Client: Which surface does my nanobody cover? Its target is the group-specific protein from Bacillales, possibly just one domain of it.

The target sequence: MATWTFSLMITNATDRELEVFHKERTWGIWNTEDIEGKEPMNVPPNTTIQALGIKASTGPNGYECSCSWRDKVPPGEKSYGTISLSLDVPQKSQNRAECLADHQFHIDSWEKLPEKGHNFVRSIIVTNKNS

The starting nanobody: QVQLVETGGGLVQPGGSLRLSCTASGFTGRFQIMNWVRQAPGKGLEWLSLIFSWSGGTSYADSVKGRFTISRDNAKNTLYLQMNSLQPDDTAVYFCARSTIYNLLDPLAYHAHWGQGTQVTVSS

Modelled complex:
């Protein structure tokens, strides 16, 4: 029986590294790069990687987490903002997920989760509105 | 054991077409970035194209856009490069390469596995 998983691919199409700023795992096990226990990753500038993975802890159970990234700011410059994922894929009730950008960041290609189902792969492109 | 094997190279006249294949074996990960790269005689590596395994999305170097097409056959676990309108400066050894990380500014960074290459010669 396959374990339920979620994977987020991020293409960081900006000139700054996205650093993990906040992460919280309410339910499930981190599984970034399909490695059990591997936490969300920083995303280098101009790079596509699997930035976050999470899976059910045993069998067909739900998972729930949040994770935020912010740019690594050079001395004397201002932050571009934050990228946030909030994710709840329960065993039986409706899935909920948001992926949001603020300030100068823009997210393209986020597709909301369907109400049902437990296995998902999502891919987003992060850009700077002012570039 | 992961192996990448290129086939389909050969001699072709200018303006001709050729299709390269890359068969992968021993391959287990879900999230692969498959690439074509070439090396002309006496030159460095030139990245040509990629395809993302999770979306089917593709990207091409400017030098080959419109002439080359990357594709996959998941049933055969095979990567293809269709090359049209070939010219003498397309003469090179062509490699397939696999990675899990892609850099938009340096597509050759992070390639973890390479095939042995197949020779393409474009000559009258």
């Amino acid at each position: 029986m396959a374990t339920w998983t979620f994977s987020l691919m991020i293409t960081n199409a900006t000139d700054r590294e996205l650093e993990v700023f906040h992460k919280e795992r309410t339910w499930g096990i981190w599984n970034t790069e399909d490695i059990e226990g591997k936490e969300p990753m920083n995303v280098p500038p101009n790079t596509t990687i699997q930035a976050l993975g999470i899976k059910a802890s045993t069998g067909p159970n739900g998972y729930e987490c949040s994770c935020s990234w912010r740019d690594k700011v050079p001395p004397g410059e201002k932050s571009y903002g934050t990228i946030s994922l909030s994710l709840d894929v329960p065993q039986k009730s409706q899935n909920r997920a948001e992926c949001l950008a603020d300030h100068q960041f823009h997210i393209d290609s986020w597709e909301k989760l369907p109400e049902k189902g437990h296995n998902f792969v999502r891919s987003i492109i992060v850009t700077n509105k002012n570039s | 054991q992961v192996q990448l094997v290129e086939t389909g190279g050969g001699l072709v006249q200018p303006g001709g077409s050729l299709r390269l294949s890359c068969t992968a074996s021993g391959f287990t990960g879900r999230f692969q970035i498959m690439n074509w790269v070439r090396q002309a005689p006496g030159k460095g590596l030139e990245w040509l194209s990629l395809i993302f395994s999770w979306s089917g999305g593709t990207s091409y170097a400017d030098s080959v856009k419109g002439r080359f097409t990357i594709s996959r056959d998941n049933a055969k676990n095979t990567l293809y490069l269709q090359m049209n309108s070939l010219q003498p400066d397309d003469t090179a050894v062509y490699f397939c390469a696999r990675s899990t990380i892609y850099n938009l500014l340096d597509p050759l960074a992070y390639h973890a596995h390479w095939g042995q290459g197949t020779q393409v010669t474009v000559s009258s």

Consultant: It lies mainly across strands, covering target residues Ser7, Met9, Val121 and the stretch from Asn46 to Gln50, and it reaches Ala13 and Asp34 in loops. Numbering is sequential along each chain and follows no antibody scheme. All structures and outcomes here are computed rather than measured, with each effect drawn from a comparison of predicted interfaces.

Client: Take Ile101Tyr/Tyr102His, in the binder's CDR3. Ile101 rests against target Ile49, while Tyr102 lies on target Thr48 and shares a backbone hydrogen bond with it. Does this candidate bind more or less avidly than the start?

Consultant: More avidly, the prediction suggests, so it becomes the reference, the best design so far, on which further mutations are built. Tyr101 touches target Pro44 and Thr47 as well as Ile49. His102 keeps the backbone bond but gives up the packing, and binder Arg30 gains hydrogen bonds to target Thr5 and Asp34. Since the mutations come together, neither can take the credit alone.

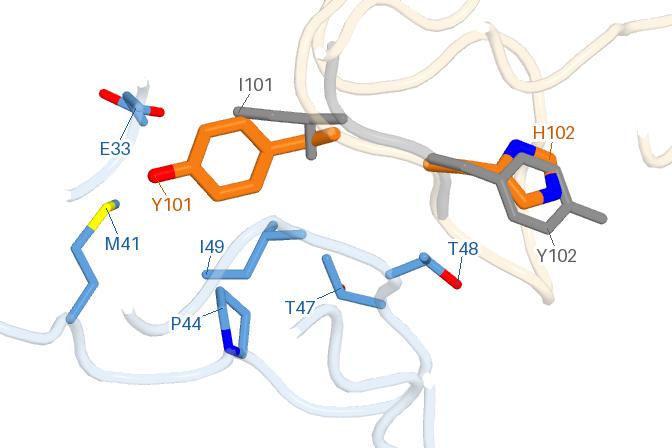
Ile101Tyr/Tyr102His, with old side chains in gray, new ones in orange, and target residues including Pro44, Thr47, Thr48 and Ile49 in blue. Each close-up shows one of several predicted models, with close polar atoms joined by dashes; some don't hold up in repeat predictions, and the text doesn't count them.

Client: In CDR3, Leu104 contacts target Ala13 and Asn46, and its backbone hydrogen-bonds to that of Asn46. Does Leu104Pro help or hurt?

Consultant: It is predicted to hurt badly, and the reference stands. The candidate cannot be placed reliably on the target, so its contacts are unknown. Proline has no amide hydrogen and restricts the backbone, which probably spoils the pairing with Asn46.

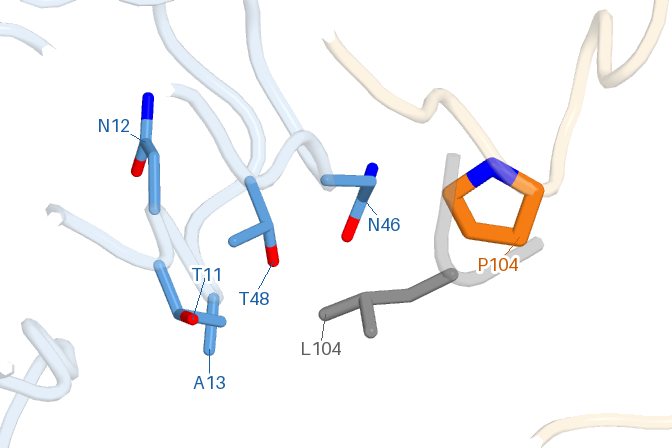
Leu104Pro beside target Thr11, Ala13, Asn46 and Thr48.

Client: Tyr101Gly removes the CDR3 ring that lies against target Pro44, Thr47 and Ile49. Which binds more strongly, candidate or reference?

Consultant: Neither; they look about equivalent in the prediction, and Tyr101 stays. Glycine only grazes target Thr48 and Ile49, and binder Leu104 loses target Ala13. However, binder Asn103 gains hydrogen bonds to target Thr47 and the Pro45 backbone, and binder Tyr110 settles against Thr47. These contacts may make up for the missing ring.

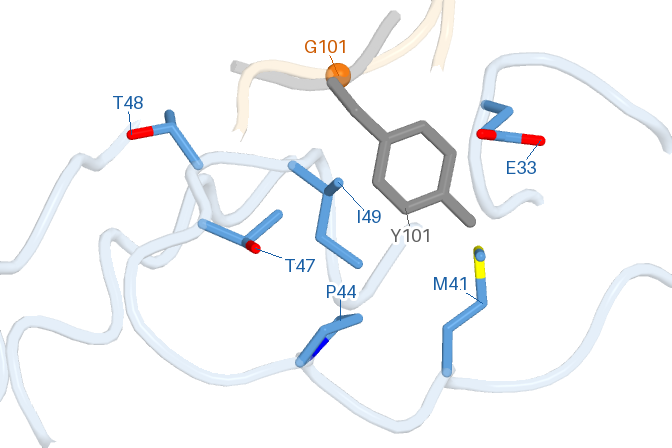
Tyr101Gly with target Pro44, Thr47, Thr48 and Ile49.

Client: Trp54, in CDR2, sits against target Met9 and Thr48. After Trp54Met, is binding more or less avid?

Consultant: Far less avid, as modelled, so Trp54 is kept. No dependable arrangement of the complex emerges. Methionine is hydrophobic too, but its thin, flexible chain presumably cannot cover the strand surface as a broad, rigid ring does.

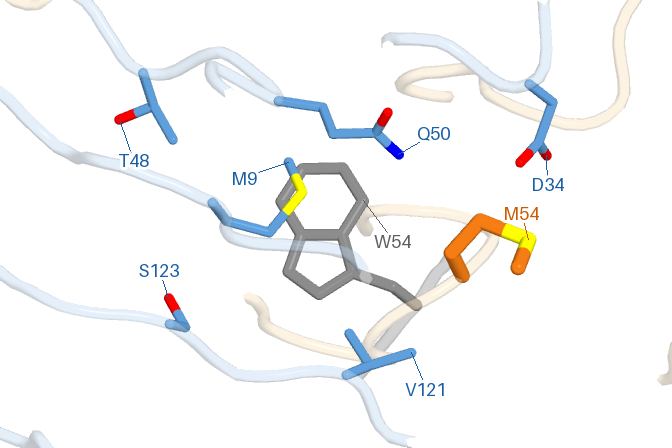
Trp54Met with target Met9, Thr48, Gln50 and Val121.

Client: Back to binder Leu104, which touches target Ala13 and Asn46. Does Leu104Tyr help or hurt?

Consultant: Neither, by the prediction, and leucine stays. Tyrosine keeps both the packing and the backbone bond with target Asn46. It trades Ala13 for target Thr11, Thr47 and Thr48, hydrogen-bonding to Thr48, while binder Asn103 bonds to Thr47. The position seems to accept another large side chain when the backbone pairing survives, though the added contacts bring no clear gain.

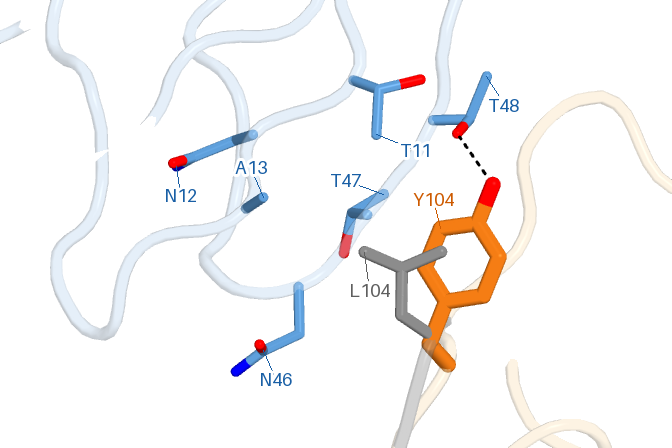
Leu104Tyr among target Thr11, Ala13, Asn46, Thr47 and Thr48.

Client: Gly29 in CDR1 brushes target Glu33 and Asp34, and Thr100 in CDR3 brushes target Glu33, Thr48 and Ile49. How does Gly29Thr/Thr100Leu rank against the reference?

Consultant: The reference is predicted to bind much more strongly, so the pair is not adopted. The candidate has no trustworthy placement to inspect. Glycine allows tight spacing and backbone shapes that threonine resists, while leucine adds bulk and removes a hydroxyl, but this comparison alone cannot say which change matters.

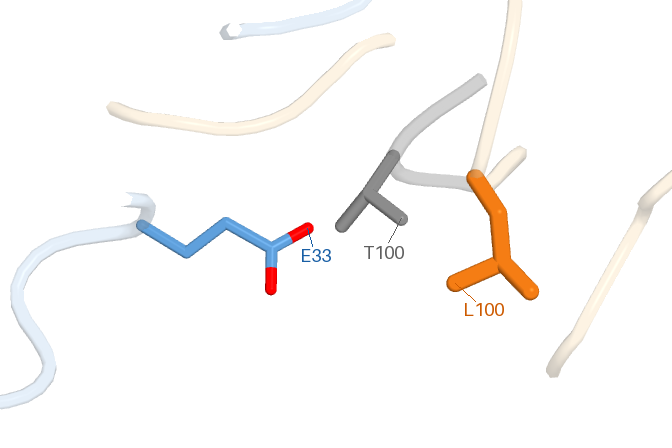
Thr100Leu from Gly29Thr/Thr100Leu, laid onto the earlier design's pose, with target Glu33.

Client: Trp54Phe/Tyr101Thr shrinks both the CDR2 residue on target Met9 and Thr48 and the CDR3 residue on target Pro44, Thr47 and Ile49. Does the nanobody then bind more or less avidly?

Consultant: Less avidly, it is predicted, and neither mutation is kept. Where this candidate sits is uncertain. Because binder position 101 tolerates glycine, I suspect the smaller ring at 54, although branched threonine could bring problems of its own.

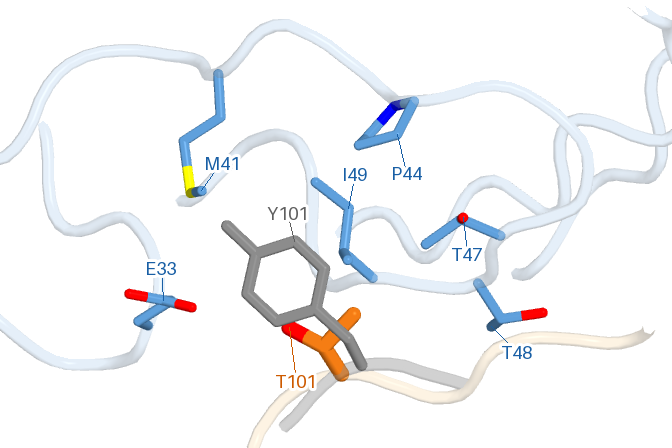
Tyr101Thr from Trp54Phe/Tyr101Thr, with target Pro44, Thr47 and Ile49.

Client: Phe31, in CDR1, nestles among target Ser7, Met9, Asp34, Gln50 and Val121. Does Phe31Trp help or hurt?

Consultant: It hurts predicted binding severely, so Phe31 remains. The modelling yields no convincing complex. Phenylalanine is closely surrounded by target residues, and tryptophan's double ring is probably too large for that space.

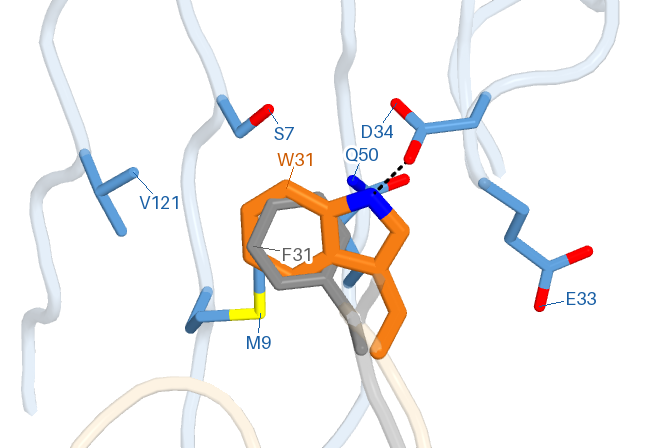
Phe31Trp amid target Ser7, Met9, Asp34, Gln50 and Val121.

Client: Phe31Val/Leu104Glu replaces that same phenylalanine, along with the binder leucine on target Ala13 and Asn46. Which is stronger, this or the reference?

Consultant: The reference, by a wide computed margin, and it carries on unchanged. The new contacts cannot be read with confidence. Valine may leave the space around target Met9 and Val121 underfilled, and glutamate brings a charge to an uncharged patch. Either or both could be responsible.

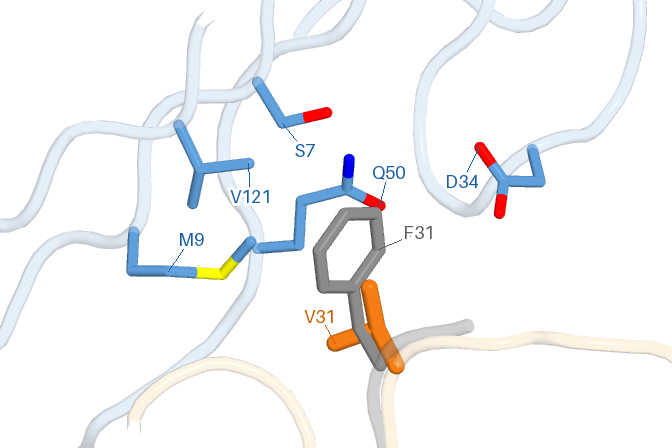
Phe31Val from Phe31Val/Leu104Glu, laid onto the earlier design's pose, with target Ser7, Met9, Asp34, Gln50 and Val121.

Client: Phe31Leu puts an aliphatic side chain where the binder's ring meets target Met9, Val121 and their neighbours. More avid or less?

Consultant: Less avid in the prediction, so phenylalanine stays. Again the binding geometry is unresolved. With both larger tryptophan and smaller leucine falling short, the site appears to select for phenylalanine's size and flat shape as well as its hydrophobicity.

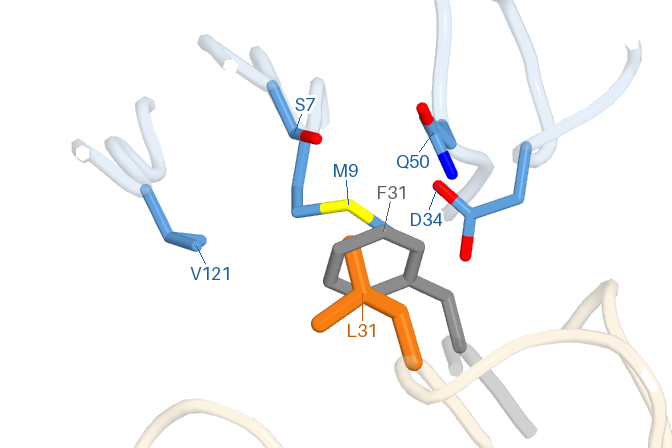
Phe31Leu amid target Ser7, Met9, Asp34, Gln50 and Val121.

Client: Leu105, in CDR3, leans on target Asn46. Does Leu105Thr help or hurt?

Consultant: Neither; expected binding is about the same, and the reference keeps leucine. Threonine still touches Asn46, which suggests that this contact needs no large hydrophobic group. Binder Arg30 loses its hydrogen bonds to target Thr5 and Asp34, and binder Tyr101 leaves target Pro44, apparently at little cost.

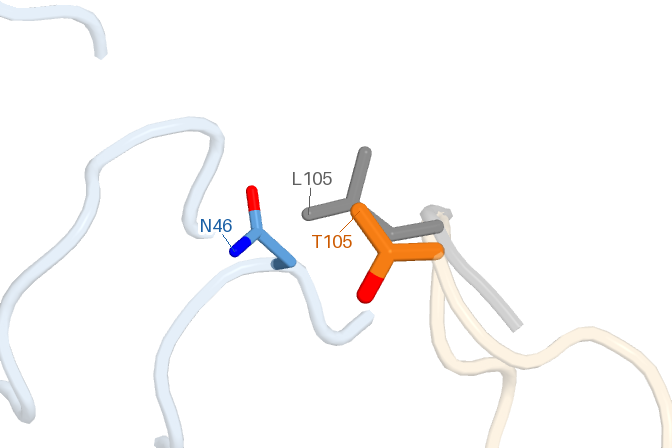
Leu105Thr next to target Asn46.

Client: Now rank Thr100Leu alone against the reference. The binder's threonine makes only glancing contact with target Glu33, Thr48 and Ile49.

Consultant: The candidate appears far stronger in the prediction and becomes the reference. Leu100 itself has no lasting contact with the target. Its neighbour Tyr101 gains a hydrogen bond to target Glu33 and leaves target Pro44 and Thr47, while binder Arg30 loses its backbone hydrogen bond with target Asp34. Leucine may therefore act by changing how CDR3 sits. This also points to Gly29Thr as the damaging part of the earlier pair, at least alongside Leu100.

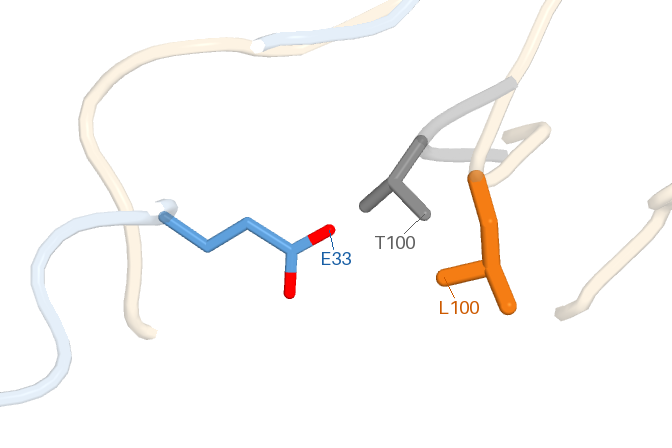
Thr100Leu with target Glu33.

Client: Ser55, in CDR2, makes no consistent contact with the target. After Ser55Asp, does the nanobody bind more or less avidly?

Consultant: More avidly, by the computation, and Asp55 joins the reference. Aspartate makes no consistent contact either, so the contacts do not explain the gain. An effect on the loop that carries binder Trp54 is conceivable, but that is conjecture.

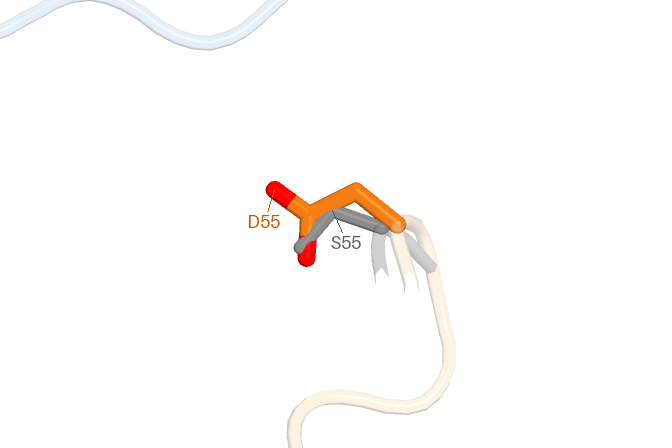
Ser55Asp, with no target residue close enough to be drawn.

Client: His102, in CDR3, pairs backbone to backbone with target Thr48. Does His102Thr help or hurt?

Consultant: It is predicted to hurt, so His102 is retained. The backbone bond persists, and binder Asn103 and Tyr110 even gain contact with target Asn46 and Thr47, respectively. That leaves the loss unexplained, though a side chain that branches close to the backbone may suit this loop less well.

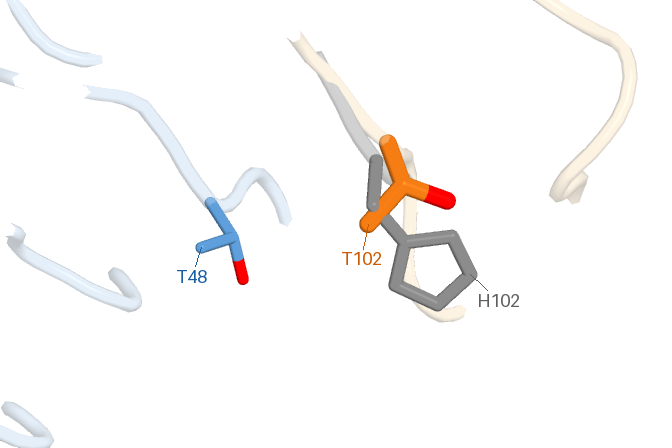
His102Thr beside target Thr48.

Client: His111, also in CDR3, has no stable hold on the target. Which binds more strongly, His111Leu or the reference?

Consultant: The candidate is modelled as stronger and becomes the reference. Leu111 does not engage the target steadily either, but the adjacent Tyr110 now rests on target Thr47. Leucine may help arrange the loop. The Tyr110 contact is unlikely to be the whole reason, since it also appears with Tyr101Gly and His102Thr, neither of which improves the design.

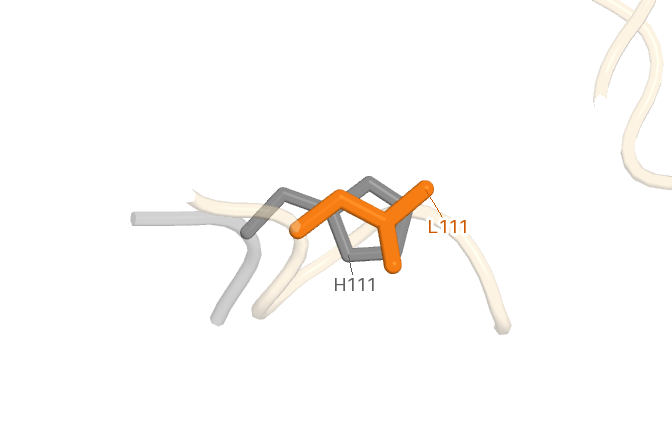
His111Leu, with no target residue near enough to show.

Client: Which design comes out best overall?

Consultant: The one carrying Ser55Asp/Thr100Leu/Ile101Tyr/Tyr102His/His111Leu. It is predicted to bind far better than the start, and its interface is modelled with confidence.

Its sequence: QVQLVETGGGLVQPGGSLRLSCTASGFTGRFQIMNWVRQAPGKGLEWLSLIFSWDGGTSYADSVKGRFTISRDNAKNTLYLQMNSLQPDDTAVYFCARSLYHNLLDPLAYLAHWGQGTQVTVSS

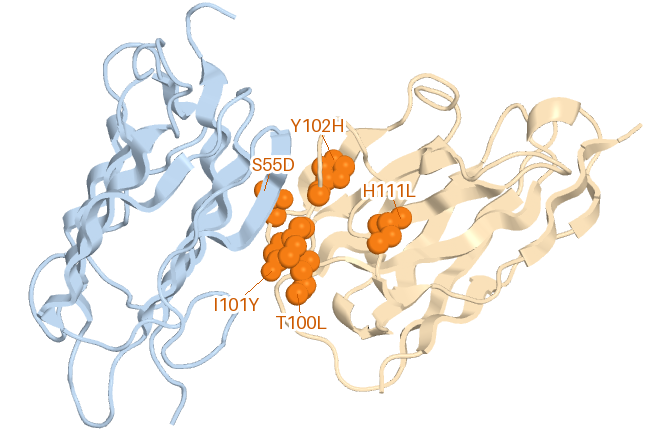
The whole final complex, with the target pale blue, the binder pale orange, and side chains that differ from the start as orange spheres.

Client: So what does this target want from a binder?

Consultant: The predictions favor well-fitted aromatic rings over target Met9 and Val121, with phenylalanine at binder position 31 and tryptophan at 54. Nearby, binder Arg30 forms a salt bridge with target Asp34 and a hydrogen bond to Thr5, and binder Phe52 lies on target Thr48, although no candidate varies either residue.

In CDR3, they favor backbone pairing of positions 102 and 104 with target Thr48 and Asn46. Histidine is preferred to threonine at 102, and either leucine or tyrosine serves at 104. Binder Tyr101 reaches target Glu33 and Ile49, and binder Leu105 touches Asn46, but both positions look tolerant, at least before Leu100 is added. The predictions also favor Leu100, Asp55 and Leu111 in the binder, which seem to help indirectly.

They argue against proline at binder position 104, methionine at 54, tryptophan or leucine at 31, and probably threonine in place of Gly29. On this surface they favor preserving the ring fit and the backbone pairing while varying the loop residues around them.